# Reshaping a nanobody against a DUF4031 protein

The surface our nanobody covers is a patchwork of strands, helices and loops, largely hydrophobic with a few charged side chains. It belongs to a DUF4031 domain-containing protein from unclassified Gemmatimonadota, and our sequence may be just one domain of it.

The target: MRFALNGGVWLHRHKIDDEPMVHLVSSDKEKLLALGRTLGFQARWLQYKPLKDPDTGIRVPAWHWDVLGEKLRLLEPT

The starting nanobody: DVQLVESGGGLVQPGGSLRLSCAASESSRSLIQMAWYRQGPGEQRELVAVILGPSFTDYADSVKGRFTISRDNAKNMVYLLMSNLRPEDTAVYYCNRDEAEPWGQGTQVTVSS

The two are predicted to dock like this:
């Protein structure tokens, strides 16, 4: 998670009702938008959610994509 | 459970190059995100490079322009090409997918004249 706080893109795995889901997270909005374009995401789907720096407690602006269902296949390595 | 084995470390002079390898015990198709980390003496483990999905890569600022992460899914391999190495790059290098246990033994990289 520190990588995302510093502007890196990080994949964080979740489950919702036993269904797999991932967040693609970064404090660098433009990097996430560029990644989203390669995946066919629309910019309006980008979610804002600050990340808490665990060392300082300060919240840093951050964004994420929600990726679930059929879209998970877009993340598979080829 | 995925087993990850790092290799390719060694002793090099400043300005030199090395390629590290990470062999995964399972198909890398299920390994959407893979990353390289390093830990120097008395330091915390830090992420240096990530590869996500088919072609997205990202790097820590300290290694941008010098390190390149890549993968070969047919061989279940992830690589880290390190160029223009500096003494500050001396560390044990690890690969992992999620910063999760277990970690491998790592591979030592020592940059010294």
């Amino acid at each position: 998670m520190r990588f995302a706080l510093n502007g890196g893109v990080w994949l964080h795995r979740h489950k919702i009702d036993d269904e797999p889901m991932v967040h693609l997270v970064s404090s660098d909005k433009e990097k996430l938008l560029a990644l989203g374009r390669t995946l066919g995401f629309q910019a309006r789907w980008l979610q804002y959610k600050p990340l808490k720096d665990p060392d300082t407690g300060i919240r840093v602006p951050a964004w994420h994509w929600d990726v679930l269902g059929e879209k998970l296949r877009l993340l598979e390595p080829t | 459970d995925v087993q990850l084995v790092e290799s390719g470390g060694g002793l090099v002079q400043p300005g030199g190059s090395l390629r590290l390898s990470c062999a995964a015990s399972e198909s890398s198709r299920s390994l959407i995100q893979m990353a390289w980390y390093r830990q120097g003496p008395g330091e915390q483990r830090e992420l240096v490079a990530v590869i996500l999905g088919p072609s997205f890569t990202d790097y820590a600022d300290s290694v941008k322009g010098r390190f390149t992460i890549s993968r070969d899914n047919a061989k279940n391999m992830v690589y880290l090409l390190m160029s223009n190495l500096r003494p500050e790059d001396t560390a044990v290098y690890y690969c992992n997918r999620d910063e999760a246990e277990p970690w491998g033994q790592g591979t030592q990289v020592t940059v010294s004249s």

Every structure and outcome we discuss is computed; nothing is measured. Residues are numbered sequentially along each chain, not by an antibody scheme. Each mutant is compared with the parent, the best design so far.

## 1. Position 33

We begin with Q to Y at position 33, in CDR1, and the mutant ranks about the same. Glutamine packs against target W10 and L11 and hydrogen-bonds to the L11 backbone. Tyrosine keeps the packing but drops the bond, while other contacts come and go, perhaps evening things out. The parent stays.

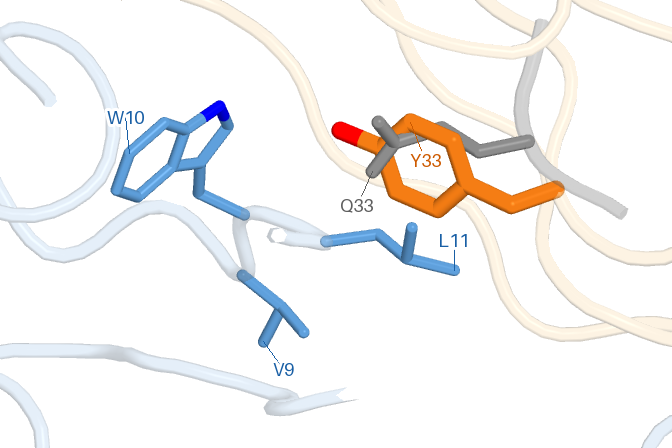
Q to Y at position 33 beside target V9, W10 and L11, with the old side chain gray, the new one orange and the target blue. These views use one predicted model apiece and draw its polar contacts as dashes; a bond that most other predictions lack is treated as absent in the text.

## 2. Positions 56 and 98

Next come F to Q at position 56, in CDR2, and D to N at position 98, in CDR3. This mutant ranks far lower, with no reliable pose. In the parent, the phenylalanine lies against target V9, K31 and L35, and the aspartate forms a salt bridge with target R13. Losing either the ring or the charge could be responsible.

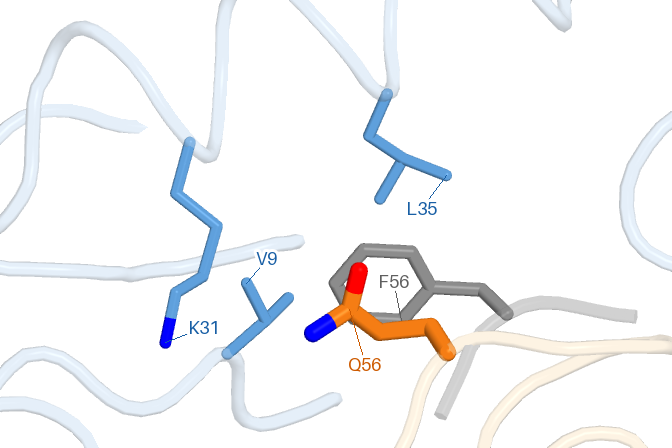
F to Q at position 56, with target V9, K31 and L35.

## 3. Position 52

With L to I at position 52, in CDR2, the design ranks higher. Leucine touches target L11 and L24; isoleucine adds V9 and W10. Branching nearer the backbone seems to suit this hydrophobic patch. This becomes the parent.

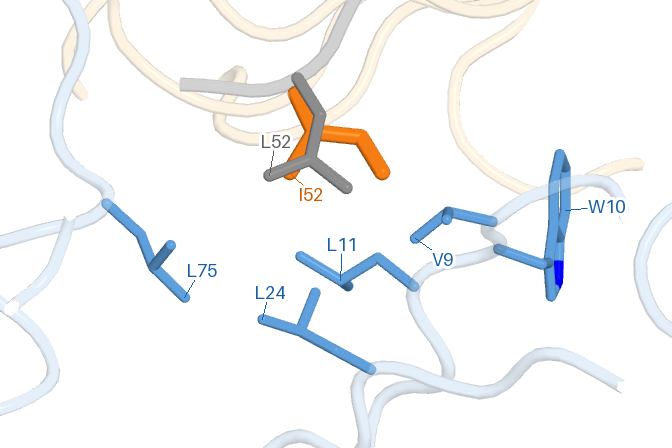
L to I at position 52, among target V9, W10, L11 and L24.

## 4. Position 99

E to Q at position 99, in CDR3, leaves the ranking essentially unchanged. Both side chains rest on target W10, suggesting that the charge matters little here. We keep glutamate.

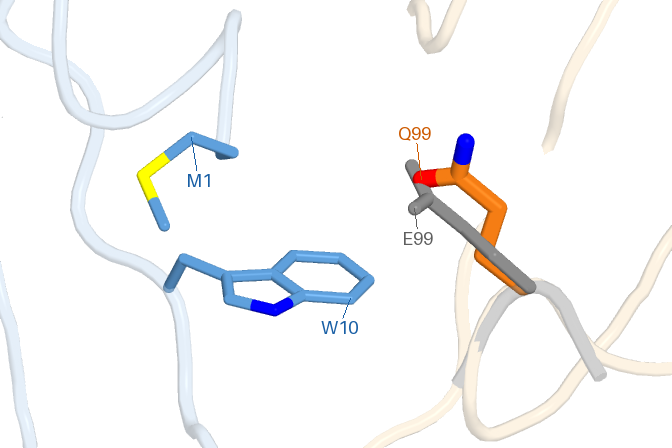
E to Q at position 99, near target M1 and W10.

## 5. Positions 31 and 56

Pair L to V at position 31, in CDR1, with F to Y at position 56, and the mutant ranks lower. Binder residue 31 only grazes target P77 either way. Tyrosine keeps target V9 and L35 but loses K31, so its hydroxyl may fit poorly, though we cannot separate the substitutions.

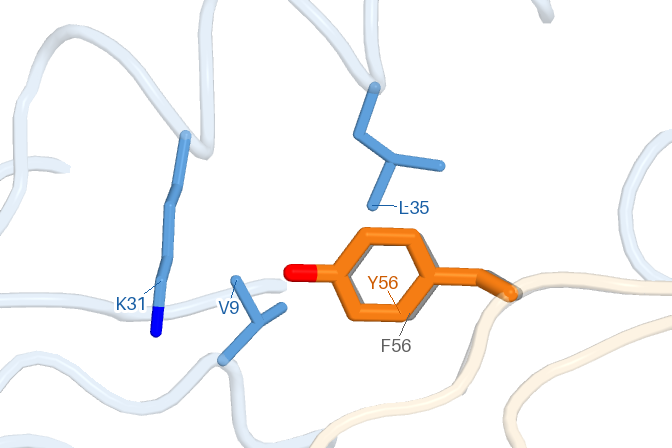
F to Y at position 56, with target V9, K31 and L35.

## 6. Positions 31, 33 and 99

Now we take L to I at position 31, Q to A at position 33 and E to L at position 99. The result ranks far lower. Isoleucine still brushes target P77, and leucine reaches both W10 and L11. Alanine, however, gives up the backbone hydrogen bond and most of glutamine's packing. The binder's V50 and I52 also lose contacts, hinting at a wider disturbance.

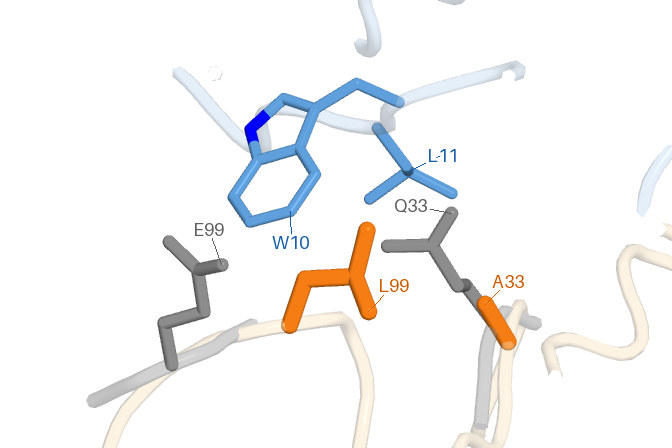
E to L at position 99 and Q to A at position 33 near target W10 and L11, with the old binder laid onto the new pose.

## 7. Position 98

On its own, D to H at position 98 ranks lower. In this parent, aspartate only skims target W10 and R13; histidine makes no lasting contact. A negative charge near R13 plausibly helps even without a firm salt bridge.

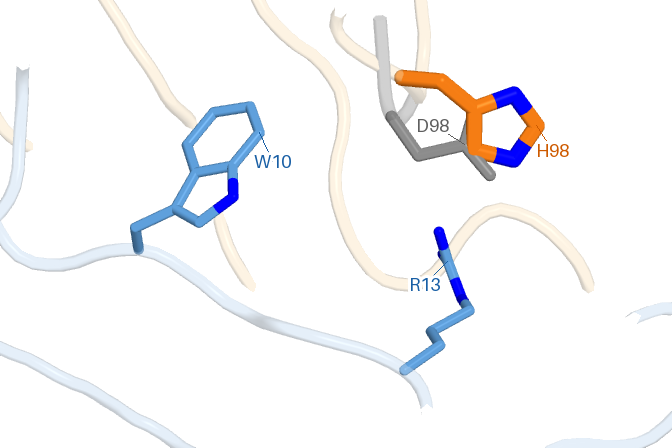
D to H at position 98, near target W10 and R13.

## 8. Positions 29, 30 and 52

R to G at position 29, S to Y at position 30 and I to P at position 52 together rank far lower. No dependable pose emerges. The two original CDR1 residues hardly touch the target, whereas the isoleucine meets its V9, W10, L11 and L24. Proline could spoil that packing and distort CDR2, but it is only one suspect.

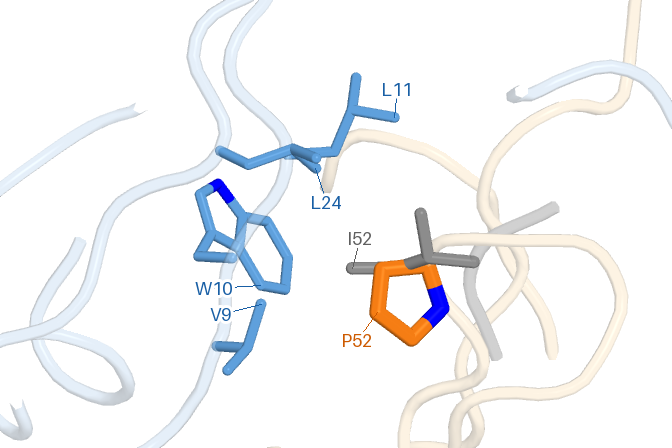
I to P at position 52, with target V9, W10, L11 and L24.

## 9. Positions 33 and 52

Here we have Q to L at position 33 and I to L at position 52, and the pair ranks lower. Leucine 33 retains target W10 and L11 but cannot form the side-chain hydrogen bond. Leucine 52 holds only target L24, consistent with the earlier preference for isoleucine.

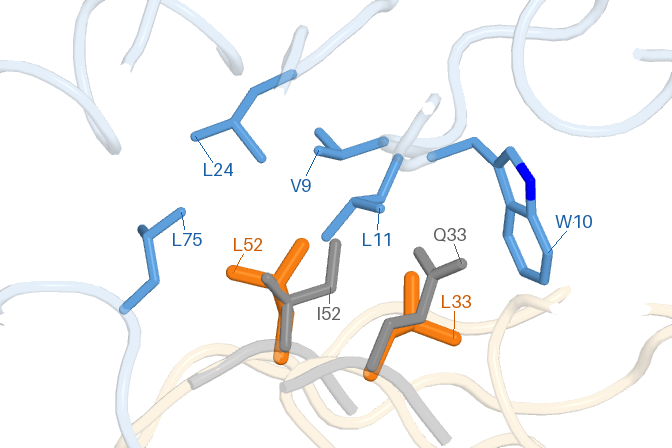
I to L at position 52 and Q to L at position 33, with target V9, W10, L11 and L24.

## 10. Positions 31, 52 and 98

The mutant with L to F at position 31, I to V at position 52 and D to G at position 98 ranks far lower. Phenylalanine gains no hold on target P77. Valine, one carbon shorter than isoleucine, scarcely reaches target V9, L11 and L24, and glycine removes the charge near R13. These losses may add up.

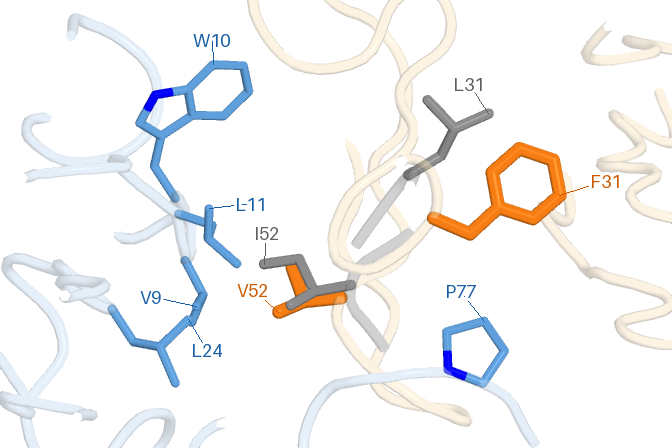
I to V at position 52 and L to F at position 31, with target V9, L11, L24 and P77.

## 11. Positions 32, 54 and 56

Combining I to F at position 32, P to W at position 54 and F to L at position 56 gives a design that ranks far lower. In CDR1, phenylalanine keeps target L11 but trades L75 for E76. In CDR2, tryptophan settles against target P77 and T78, which proline only brushes, while leucine retains L35 without V9 or K31. Added contact at the target's tail apparently fails to offset the losses.

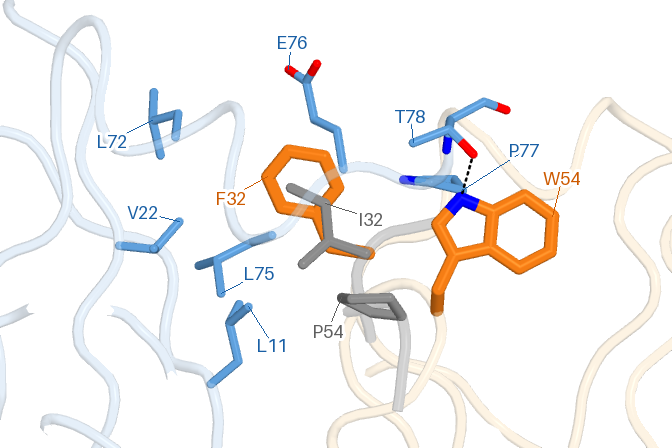
I to F at position 32 and P to W at position 54, with target L11, L75, E76, P77 and T78.

## 12. Positions 29 and 32

After R to S at position 29 and I to R at position 32, the mutant ranks higher. Serine gives up faint contacts with target E76 and P77. Isoleucine 32 packs on target L11 and L75; arginine uses L72 and L75, presumably through its long hydrocarbon stem. The binder's N73 also gains a hydrogen bond to the target's P77 backbone. Both substitutions carry forward.

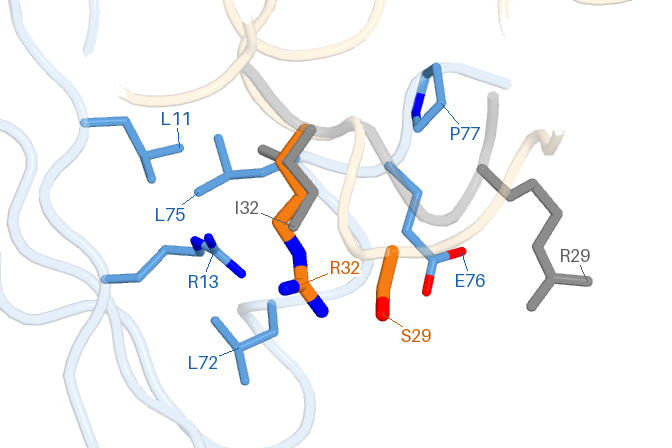
I to R at position 32 and R to S at position 29, with target L11, L72, L75, E76 and P77.

## 13. Positions 32 and 52

R to F at position 32 with I to L at position 52 ranks far lower. Phenylalanine actually extends arginine's contacts, adding target L11, V22 and E76, so packing there does not explain the drop. Leucine loses target W10 and L24, and the missing positive charge may also matter.

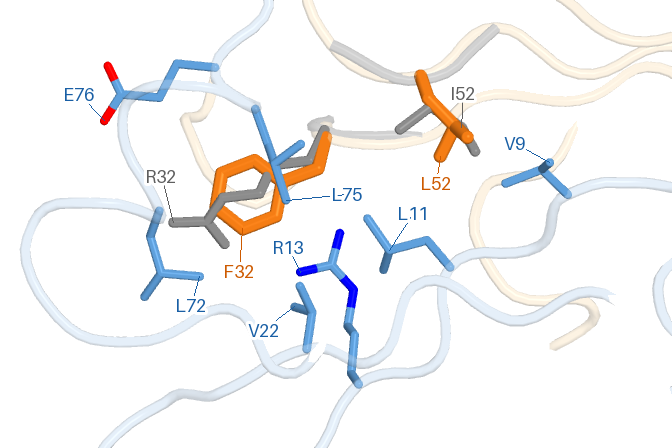
R to F at position 32 and I to L at position 52, with target V9, L11, V22, L72, L75 and E76.

## 14. Positions 28, 31 and 53

We turn to S to I at position 28, L to H at position 31 and G to L at position 53. This mutant ranks higher. Both CDR1 positions lose their light touch on target P77, while in CDR2, leucine packs against E76 and P77, which glycine merely skirts. The binder's R32 gains target L11 and a hydrogen bond to the L75 backbone, although a few other contacts disappear. Leucine is a plausible contributor, but is not tested alone. All three enter the parent.

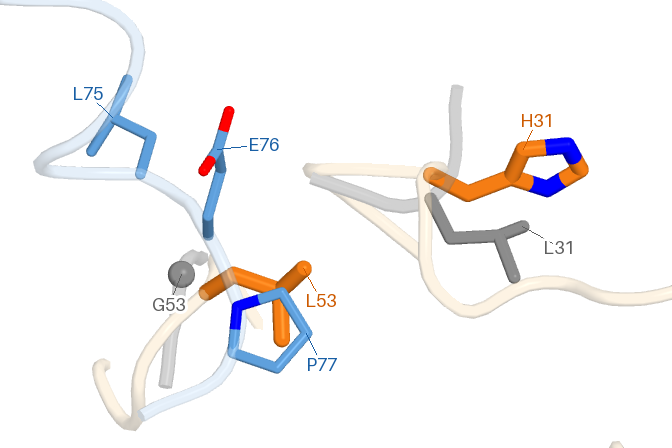
G to L at position 53 and L to H at position 31, with target L75, E76 and P77.

## 15. Position 33

Q to R at position 33 ranks far lower. No trustworthy pose remains in place of glutamine's packing and hydrogen bond at target W10 and L11. Since bulky tyrosine is tolerated in an earlier parent, positive charge seems a likelier problem than size.

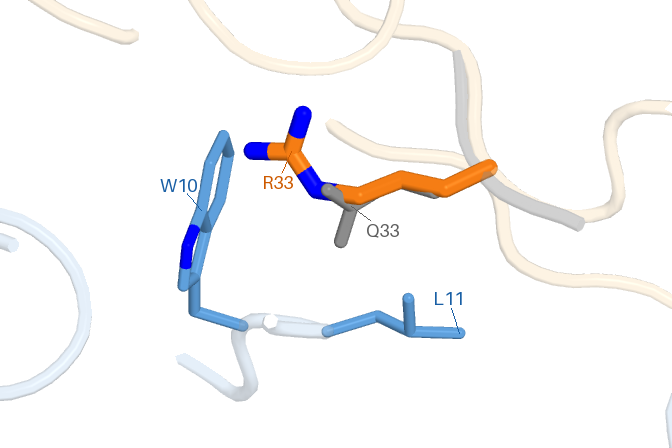
Q to R at position 33 near target W10 and L11, with the mutant laid onto the parent's pose.

## 16. Positions 56, 59 and 98

With F to E at position 56, Y to F at position 59 and D to G at position 98, the design ranks far lower. Its pose is unresolved. The original tyrosine, in CDR2, only grazes target F3. The other substitutions put a charge where a ring meets target V9, K31 and L35, and remove the salt bridge to R13, so they seem the likelier causes.

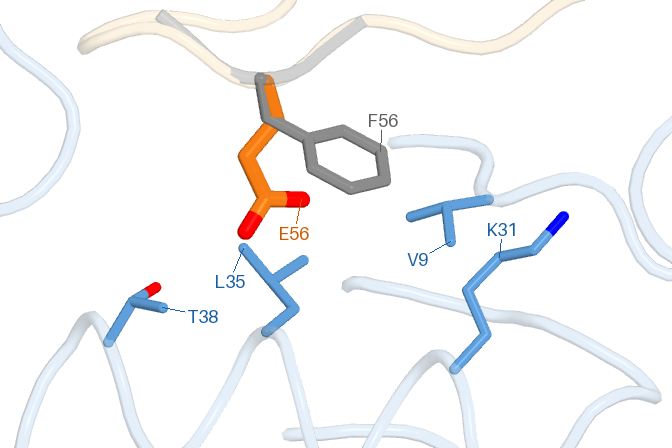
F to E at position 56 near target V9, K31, L35 and T38, with the mutant laid onto the parent's pose.

## What this target wants

The best design is mutant 14, which ranks far higher than the start and has a confidently predicted interface.

Its sequence: DVQLVESGGGLVQPGGSLRLSCAASESISSHRQMAWYRQGPGEQRELVAVIILPSFTDYADSVKGRFTISRDNAKNMVYLLMSNLRPEDTAVYYCNRDEAEPWGQGTQVTVSS

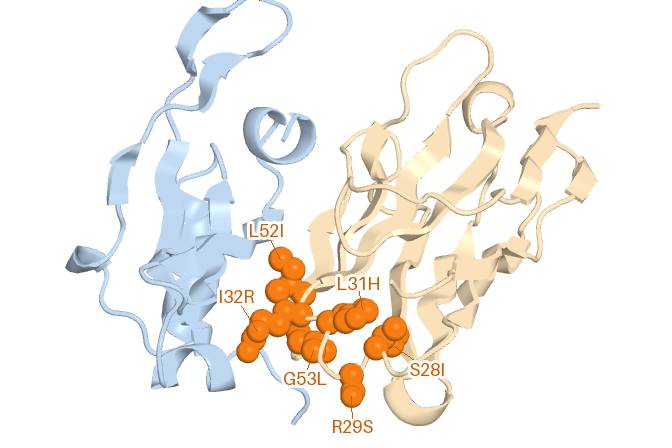
The final complex, with the target pale blue, the binder pale orange and side chains that differ from the start as orange spheres.

The predictions favor hydrophobic side chains of particular shapes in CDR2: isoleucine at 52 against target V9, L11 and L24, and phenylalanine at 56 against V9, K31 and L35. Leucine at 53 covers target E76 and P77, though its evidence comes from a combined mutant.

So does the evidence for the binder's R32, which in the final model packs on target leucines, hydrogen-bonds to the L72 and L75 backbones and forms a salt bridge with E76. The predictions also favor aspartate at 98, facing target R13, and a neutral residue at 33 large enough to cover W10 and L11. The binder's L47, V50 and D58 all meet target F3, with D58 also pairing with K31, but these positions are never varied.

The models argue against arginine at 33, losing the acid at 98, and replacing isoleucine 52 or phenylalanine 56, although those at 56 are only tested alongside other substitutions. Extra contacts alone do not guarantee tighter predicted binding.